Nanobody edits against a Paenibacillus NodB homology domain

A loop tryptophan, the only tryptophan in the target sequence, marks this site on a NodB homology domain-containing protein from Paenibacillus. The binder is a nanobody. Every structure and binding outcome here is computed rather than measured.

Target sequence: MTNAFYRDQVAVLMYHHVHATDEGGITITPQLFKEQISHLQKLGYHFISLHQFKHYLNGSHIPHNAVLLTFDDGYESVYENVYPFLKQQHIPMVNFIMTETLPQVPHLPPTMTTQQLSIMSKETDLVENQSHTDALHHKTNNDDPDGDAYFTSKLPTSNGTIETDEQYHTRIVDDAKRSREQLHPVNKHAVDVVAYPFGIYTDTAIQYYQEGGFKYGFTIVETMATRQADLMKIPRINAGSPWITPGDLHDIIQSKIVS

Starting nanobody: QVQLQESGGGTVQPGGSLKLSCSAAPELTPFLNSMGWFRQAPGQEREFVAGITFLYGDTYYADSVKGRFTISRDNAMNAVYLQMNSVKAEDTAVYYCAAQKDVASIRDEDEYDYWGQGTQVTVSS

Co-folded model of the target and the binder:
Amino acid sequence: MTNAFYRDQVAVLMYHHVHATDEGGITITPQLFKEQISHLQKLGYHFISLHQFKHYLNGSHIPHNAVLLTFDDGYESVYENVYPFLKQQHIPMVNFIMTETLPQVPHLPPTMTTQQLSIMSKETDLVENQSHTDALHHKTNNDDPDGDAYFTSKLPTSNGTIETDEQYHTRIVDDAKRSREQLHPVNKHAVDVVAYPFGIYTDTAIQYYQEGGFKYGFTIVETMATRQADLMKIPRINAGSPWITPGDLHDIIQSKIVS
Amino acid sequence: QVQLQESGGGTVQPGGSLKLSCSAAPELTPFLNSMGWFRQAPGQEREFVAGITFLYGDTYYADSVKGRFTISRDNAMNAVYLQMNSVKAEDTAVYYCAAQKDVASIRDEDEYDYWGQGTQVTVSS
């Protein structure tokens, strides 16, 4: 009890790739990841499940120093290098899966298969397999960073025009429904949580994803999650970059505490 | 105290190349989301040149520099670079490095929390 840094809020941590050789900003080594988690445990952080987090957002109490671990994109490296460690430590985790990759898997870096997701779901209650949309993790112009994000933009049609409002609406709602259908067999709980591709969203895109059955949305806005948060705009703190030491992660979380 | 420091400015001939560097203080780097370059020519408003997000490594360019300039980052050295190729007289300006602490529009100078002192680039024959 002596190390209560915060209460009535949650540090939702964001990771992507956990791999030894990739050096981009979404990659952290397995060693650095394990050192971060061990350091937070030593300091008295409490790792919570998505179930506990949802209950907190809906009025329940949460432990002091609460942390929720989330992993975007569904990389196979998370299955290989994170899941065994967190399972052994009895630490919950949330995967956000790009479900378009599940029927066929030509993706670089490699993503988890339906079988790997099923294994985790069957072996333990610690894992949540939730949505990173079905096919919306793209931008126009061959995924150009300046391209229009599929989640938030009307796209060109095959006949040289731009989608109507109705075509856009249908595309987003159908994407949400397909994502939920593919994850339903590999998750013990409802599939109603999405992390937005690239962290890019609009109120309109959110509304359409809600029409497809989603009730919680995670962003990349870096602050603490509180029960006052818009449930479709839950903030997250990046922890999964190679320049974030265990001490840095603690300092970053401390800097985001809301009063 | 110096939180961002540019280097590499100087004089270059039209059609030539120049590489600018920006270093962030090591204690600042874990808190940054992105870095960008802006420039200001005499009598002009400061304008966006290029930006890079740290998480995704996405790069963004002003139309006037696309295909000629490249922004990159060395995560091990806490440095961001601007490789300026095929430079033109119009590229003459003071170049400023800037950094964002929070997720924000990378092109909007008002969304940047930290600024360097600037480095002069002069394109002359």
């Amino acid at each position: 009890m002596t190390n209560a840094f915060y209460r009535d809020q949650v540090a939702v941590l964001m990771y992507h790739h956990v791999h030894a050789t990739d050096e981009g900003g979404i990659t952290i080594t397995p060693q650095l990841f394990k050192e971060q988690i061990s350091h937070l445990q030593k300091l008295g952080y409490h790792f919570i499940s998505l179930h506990q987090f949802k209950h907190y957002l809906n009025g329940s109490h949460i432990p002091h120093n609460a942390v929720l671990l989330t992993f975007d994109d569904g990389y196979e490296s998370v299955y290989e290098n994170v899941y065994p460690f967190l399972k052994q430590q009895h630490i919950p985790m949330v995967n956000f899966i790009m479900t378009e990759t599940l029927p066929q898997v030509p993706h670089l870096p490699p993503t988890m298969t339906t079988q790997q997701l099923s294994i985790m779901s069957k072996e333990t209650d610690l894992v949540e397999n939730q949505s990173h949309t079905d096919a919306l993790h793209h931008k126009t112009n061959n995924d150009d960073p300046d391209g229009d994000a599929y989640f938030t933009s009307k796209l060109p049609t095959s006949n040289g025009t731009i989608e109507t409002d109705e075509q856009y609406h249908t595309r987003i709602v159908d994407d949400a429904k397909r994502s939920r259908e593919q994850l339903h067999p590999v998750n013990k709980h409802a599939v109603d949580v999405v992390a937005y591709p690239f962290g890019i969203y609009t109120d309109t895109a959110i509304q359409y994803y809600q029409e497809g059955g989603f009730k919680y949305g995670f962003t990349i806005v870096e602050t603490m999650a509180t029960r006052q948060a818009d449930l479709m705009k839950i903030p997250r703190i990046n922890a999964g970059s190679p320049w974030i030491t265990p001490g840095d992660l603690h300092d970053i979380i401390q800097s985001k505490i809301v009063s | 105290q110096v939180q961002l420091q540019e280097s590499g400015g100087g004089t270059v001939q039209p059609g030539g190349s120049l590489k600018l560097s920006c270093s962030a203080a090591p204690e600042l780097t874990p808190f940054l989301n992105s870095m960008g370059w802006f420039r200001q020519a005499p009598g002009q408003e400061r304008e966006f040149v290029a930006g890079i997000t740290f998480l995704y490594g996405d790069t963004y360019y002003a139309d006037s520099v696309k295909g000629r300039f490249t922004i990159s980052r060395d995560n091990a050295m806490n440095a961001v670079y601007l490789q300026m190729n095929s430079v033109k007289a119009e590229d003459t300006a003071v170049y400023y490095c800037a950094a964002q602490k929070d997720v924000a529009s990378i092109r909007d100078e008002d969304e940047y929390d930290y600024w360097g002192q600037g480095t002069q680039v002069t394109v002359s024959s």

Numbering runs sequentially along each chain, not by an antibody scheme. Residues belong to the nanobody unless assigned to the target. Each design is built on, and compared with, the best design so far.

1. Suppose p.Phe54Asp, p.Tyr60Thr and p.Arg107Phe were present: would the starting nanobody become a poorer binder? Yes, a far poorer one is predicted, with no reliable pose. On the target, Phe54 (CDR2) originally packs against Trp243, Tyr60 (CDR2) against Pro145 and Asp146, and Arg107 (CDR3) forms a salt bridge with Asp146. Losing two rings and that positive charge together is probably too much.

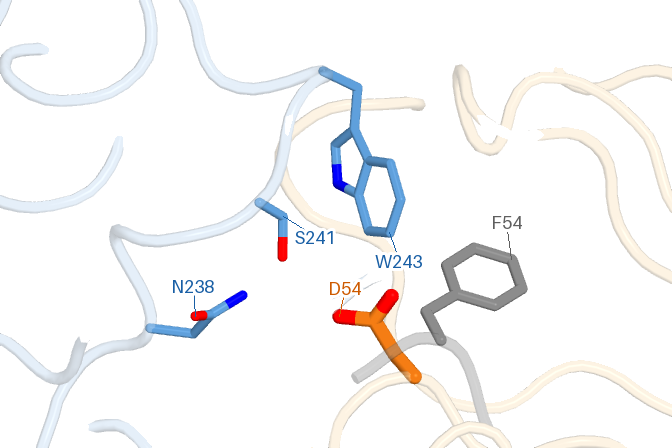
p.Phe54Asp overlaid on the earlier pose near target Asn238, Ser241 and Trp243, with the old side chain gray, the new orange and target residues blue. Dashes in these pictures mark polar contacts in a single prediction; a bond that most other predictions lack is treated as absent in the text.

2. Can you tell me whether p.Thr53Phe, p.Gly57Asp and p.Asp58Phe improve or worsen binding? They are predicted to improve it, and all carry forward. These CDR2 edits each add something: Phe53 grazes target Ile220, Asp57 hydrogen-bonds to the backbone of target Gly25, and Phe58 extends its predecessor's packing on target Pro145 to Phe198. This design cannot apportion the credit.

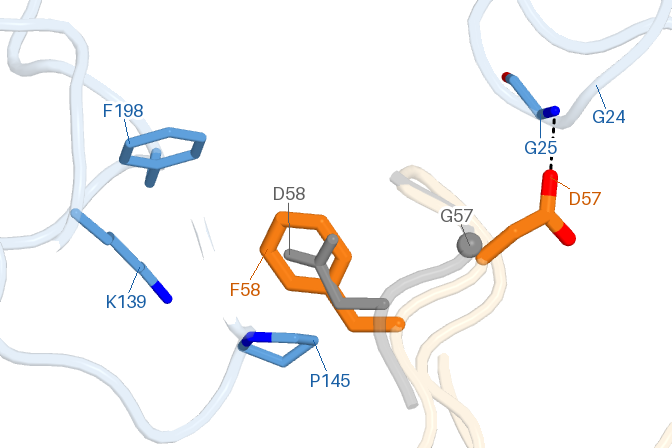
p.Asp58Phe and p.Gly57Asp beside target Gly25, Pro145 and Phe198.

3. How would you characterise the effect of p.Pro30His, p.Asn33Ser and p.Arg107Lys? Very unfavourable: predicted binding suffers greatly. In CDR1, His30 gains hydrogen bonds to target Asp248 and the Trp243 backbone, but Ser33 loses a faint touch on target Glu222, and Phe31 leaves target Asp251. Lys107 only brushes target Asp146, and losing that salt bridge may outweigh the new bonds.

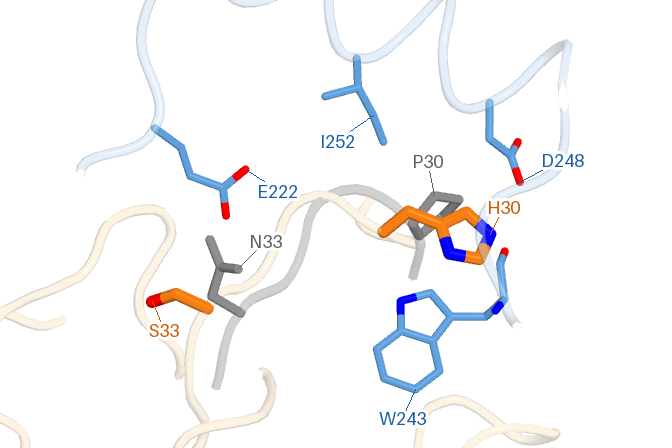
p.Pro30His and p.Asn33Ser near target Glu222, Trp243 and Asp248.

4. What would you expect if p.Asn33Gln were applied? Expect stronger binding, probably; the edit is kept. Asn33 hardly reaches target Glu222, whereas glutamine, one methylene longer, hydrogen-bonds to it. Framework Asn75 also gains contacts with target Glu23, Gly24 and Pro242. These gains apparently outweigh losses elsewhere, including the salt bridge from Asp102 to target Lys256.

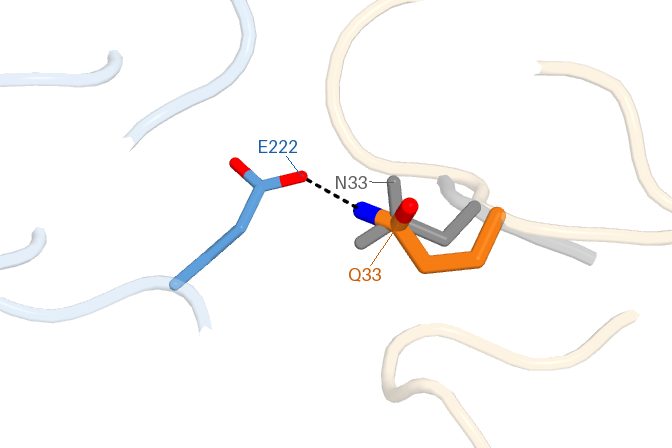
p.Asn33Gln beside target Glu222.

5. Suppose p.Leu55Thr, p.Tyr56Ser and p.Arg107His were present: would binding weaken? Yes, sharply in the prediction, which finds no trustworthy pose. Leu55 normally packs on target Ile26 and shares a backbone hydrogen bond with it, while Tyr56 covers target Ile26 and Phe198. Small polar replacements likely underfill this hydrophobic patch, and mostly neutral histidine is a poor partner for target Asp146.

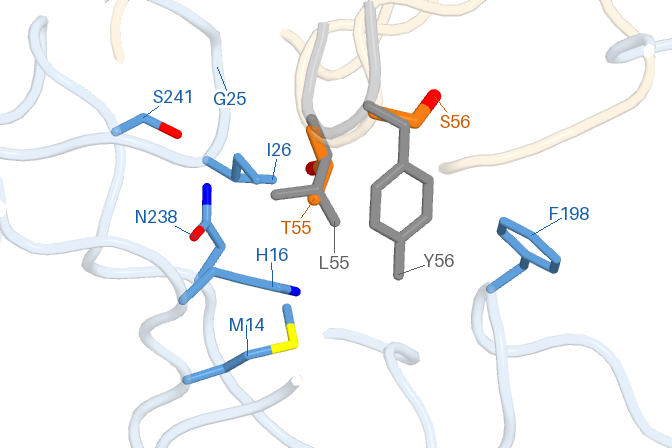
p.Leu55Thr and p.Tyr56Ser overlaid on the earlier pose near target His16, Ile26 and Phe198.

6. Do p.Pro30Lys, p.Ala104Pro and p.Arg107Lys improve or worsen binding? They worsen it, by prediction. Lys30 adds salt bridges to target Asp248 and Asp251, and position 104 in CDR3 makes no steady contact either way. However, Lys107 again fails to bridge to target Asp146, and Asp57 loses its hydrogen bond. Arginine's longer, broader charged group may suit position 107 better.

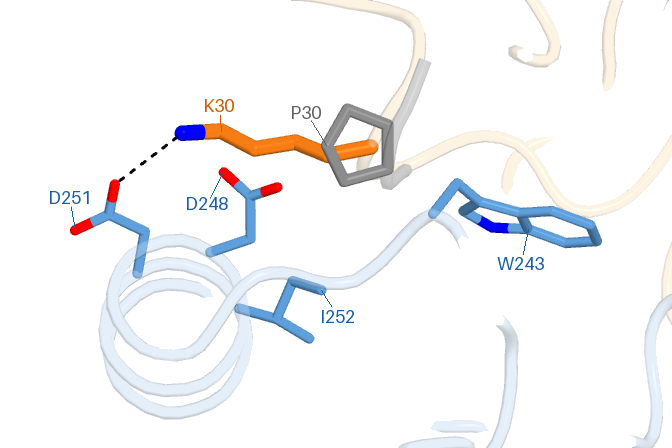
p.Pro30Lys near target Asp248, Asp251 and Ile252.

7. How would you characterise the effect of p.Asp57Ser? Unfavourable: modelled binding suffers. The shorter serine merely grazes target Gly25, where aspartate hydrogen-bonds to the backbone, and Asn75 loses its contacts with target Gly24 and Pro242. Aspartate seems to help seat the nanobody against this loop.

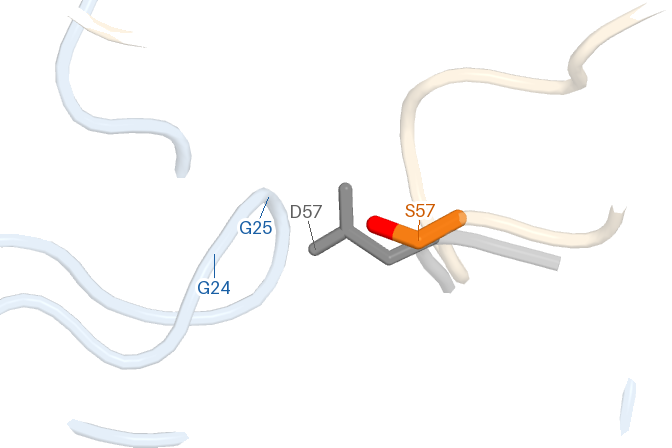
p.Asp57Ser beside target Gly24 and Gly25.

8. What would you expect from p.Phe31Leu, p.Phe53Asn and p.Leu55Gly? Expect much weaker binding, with no dependable pose. The edits take away the ring lying on target Asp251 and Ile252, the ring skimming target Ile220, and the whole side chain packed on target Ile26. Lost hydrophobic surface is a plausible cause, though no single edit can be blamed.

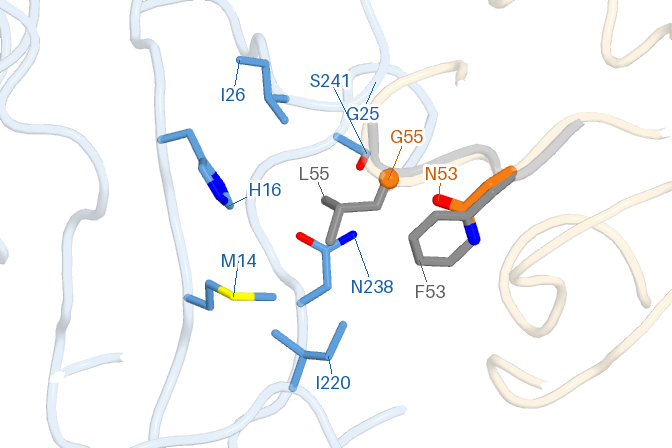
p.Leu55Gly and p.Phe53Asn overlaid on the earlier pose near target Ile26 and Ile220.

9. Suppose p.Asp57Met were present: would this be a poorer binder? Yes, a poorer one is predicted. Methionine only skims target Gly25 and Trp243, without the hydrogen bond, and Asn75 again lets go of target Gly24. Together with the serine result, this suggests that position 57 needs a well-placed hydrogen-bond acceptor more than bulk.

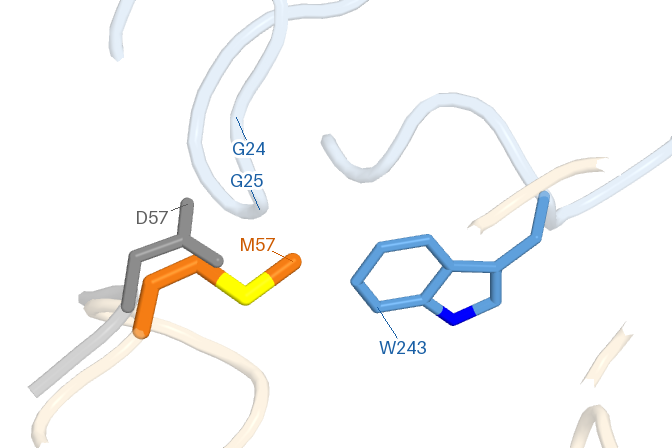
p.Asp57Met near target Gly24, Gly25 and Trp243.

10. Can you tell me whether p.Phe53Pro, p.Tyr56His and p.Tyr60Val help or harm binding? They are predicted to harm it severely, and no convincing pose emerges. Histidine offers target Ile26 and Phe198 a smaller, more polar ring, valine probably falls short of target Pro145 and Asp146, and proline may distort CDR2. Their separate effects are unresolved.

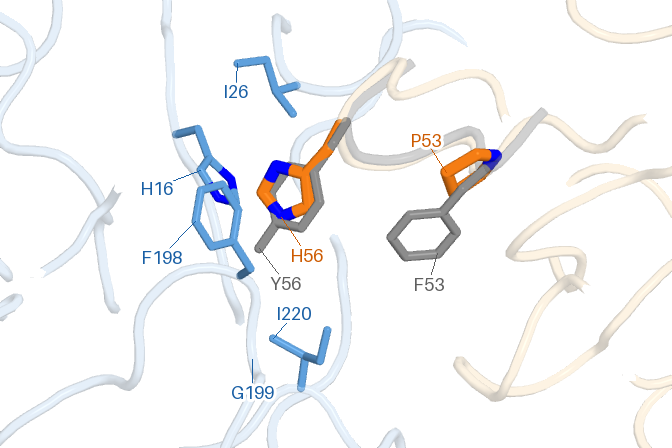
p.Tyr56His and p.Phe53Pro near target Ile26, Phe198 and Ile220.

11. How would you characterise the effect of p.Thr29Ile, p.Phe54Leu and p.Glu109Arg? Favourable: computed binding improves, and all three are retained. Ile29 in CDR1 packs on target Trp243, which threonine scarcely meets, and Leu54 preserves packing on the same ring. Position 109 in CDR3 has no steady contact before or after. Better hydrophobic cover of the tryptophan is a reasonable explanation, but no edit is isolated.

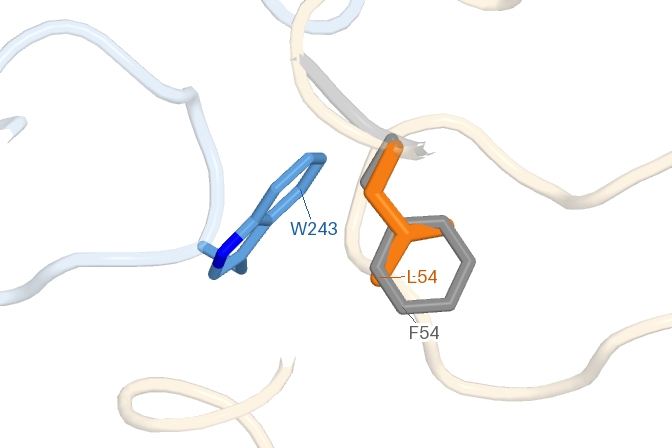
p.Phe54Leu beside target Trp243.

12. What would you expect if p.Phe31Met, p.Leu55Tyr and p.Tyr60Leu were applied? Expect far weaker binding; the model settles on no credible pose. The original side chains pack on target Ile252, Ile26 and the Pro145–Asp146 pair, respectively. The replacements all retain hydrophobic surface, so altered shape may be the trouble.

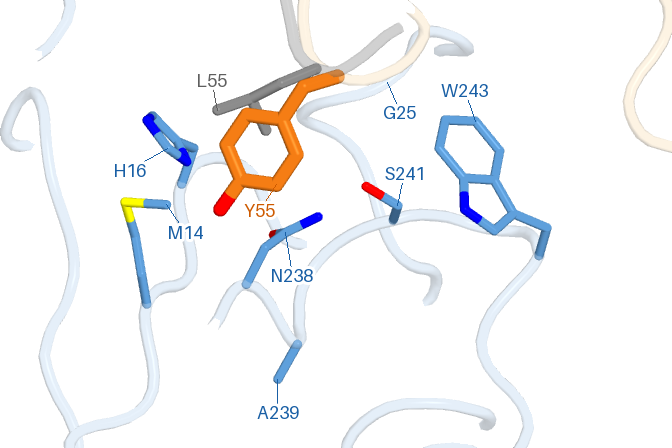
p.Leu55Tyr overlaid on the earlier pose near target Met14, His16, Asn238 and Trp243.

13. Suppose p.Leu55Tyr were present alone: would binding be poorer? Yes, predicted binding is far poorer. Tyrosine keeps both the packing and the backbone bond with target Ile26 and adds target Met14, Gly25, Asn238 and Trp243, while Asn75 leaves target Pro242. These contacts do not explain so large a drop; the ring may crowd a space that fits leucine. This edit could by itself account for the previous outcome.

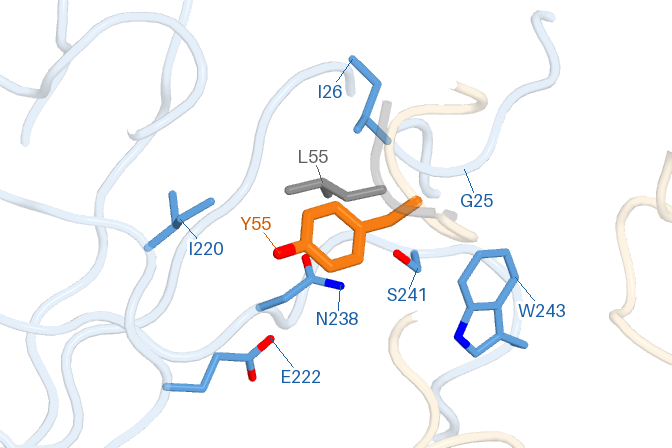
p.Leu55Tyr near target Gly25, Ile26, Asn238 and Trp243.

14. Do p.Phe31Glu, p.Phe58Leu and p.Tyr60Ile improve or worsen binding? They worsen it greatly in the prediction, leaving no reliable pose. Glutamate puts a negative charge where phenylalanine rests on target Ile252, near the acidic target Asp251. Both rings packed on target Pro145 also disappear. Either change could contribute.

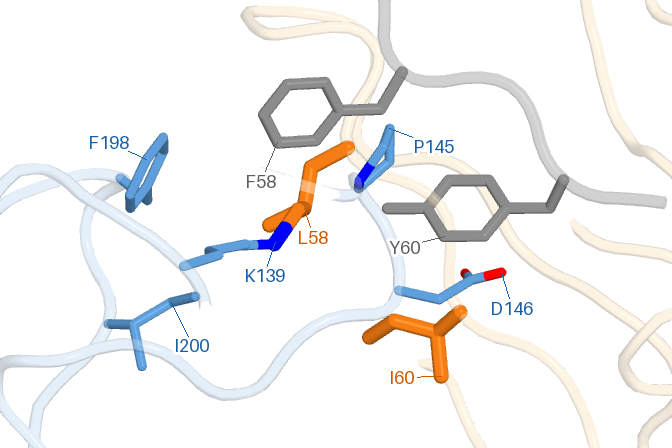
p.Phe58Leu and p.Tyr60Ile near target Pro145, Asp146 and Phe198.

15. How would you characterise the effect of p.Phe58Asp? Neutral: predicted binding is about the same, and Phe58 stays. The restored aspartate still packs on target Pro145 but loses target Phe198. That contact seems dispensable here, suggesting that the gain in design 2 owes more to its other edits.

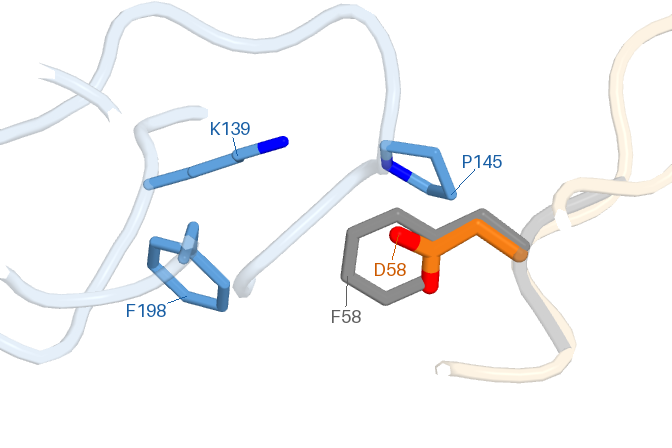
p.Phe58Asp near target Lys139, Pro145 and Phe198.

16. What would you expect from p.Phe31Tyr? Expect roughly unchanged binding, so Phe31 stays. Tyrosine packs on target Ile252 as phenylalanine does, and Tyr56 picks up target His16. The added hydroxyl appears tolerated but brings no evident benefit.

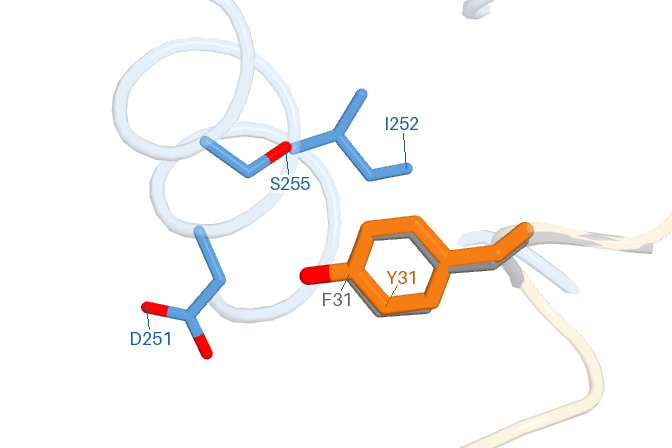
p.Phe31Tyr near target Asp251, Ile252 and Ser255.

The best design overall is design 11, which combines p.Thr29Ile, p.Asn33Gln, p.Thr53Phe, p.Phe54Leu, p.Gly57Asp, p.Asp58Phe and p.Glu109Arg. It is predicted to bind far better than the starting nanobody, with a confidently modelled interface.

Final nanobody: QVQLQESGGGTVQPGGSLKLSCSAAPELIPFLQSMGWFRQAPGQEREFVAGIFLLYDFTYYADSVKGRFTISRDNAMNAVYLQMNSVKAEDTAVYYCAAQKDVASIRDRDEYDYWGQGTQVTVSS

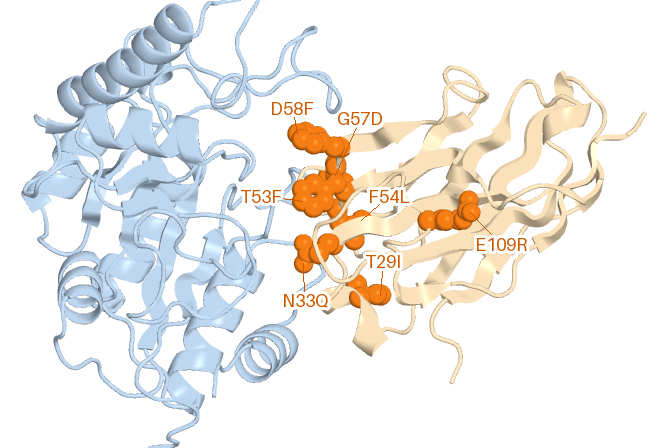
The whole final complex, with the target pale blue, the nanobody pale orange and side chains that differ from the start as orange spheres.

What does this target want from a binder? The predictions favour hydrophobic side chains around target Trp243, supplied by Ile29 and Leu54 alongside framework Arg73 and Met77. They favour leucine at 55, packed and backbone-bonded to target Ile26, and polar groups with the right reach: Gln33 for target Glu222, and Asp57 for the backbone of target Gly25. Either phenylalanine or tyrosine at 31 can cover target Ile252, and position 58 accepts phenylalanine or aspartate.

The predictions also favour keeping Pro30 on target Asp248, Tyr56 on target Ile26 and Phe198, Tyr60 on target Pro145, and Arg107 paired with target Asp146, although these are only ever changed alongside other edits. They argue against tyrosine at 55, serine or methionine at 57, and replacing several packing residues at once. Extra contacts alone do not guarantee stronger predicted binding.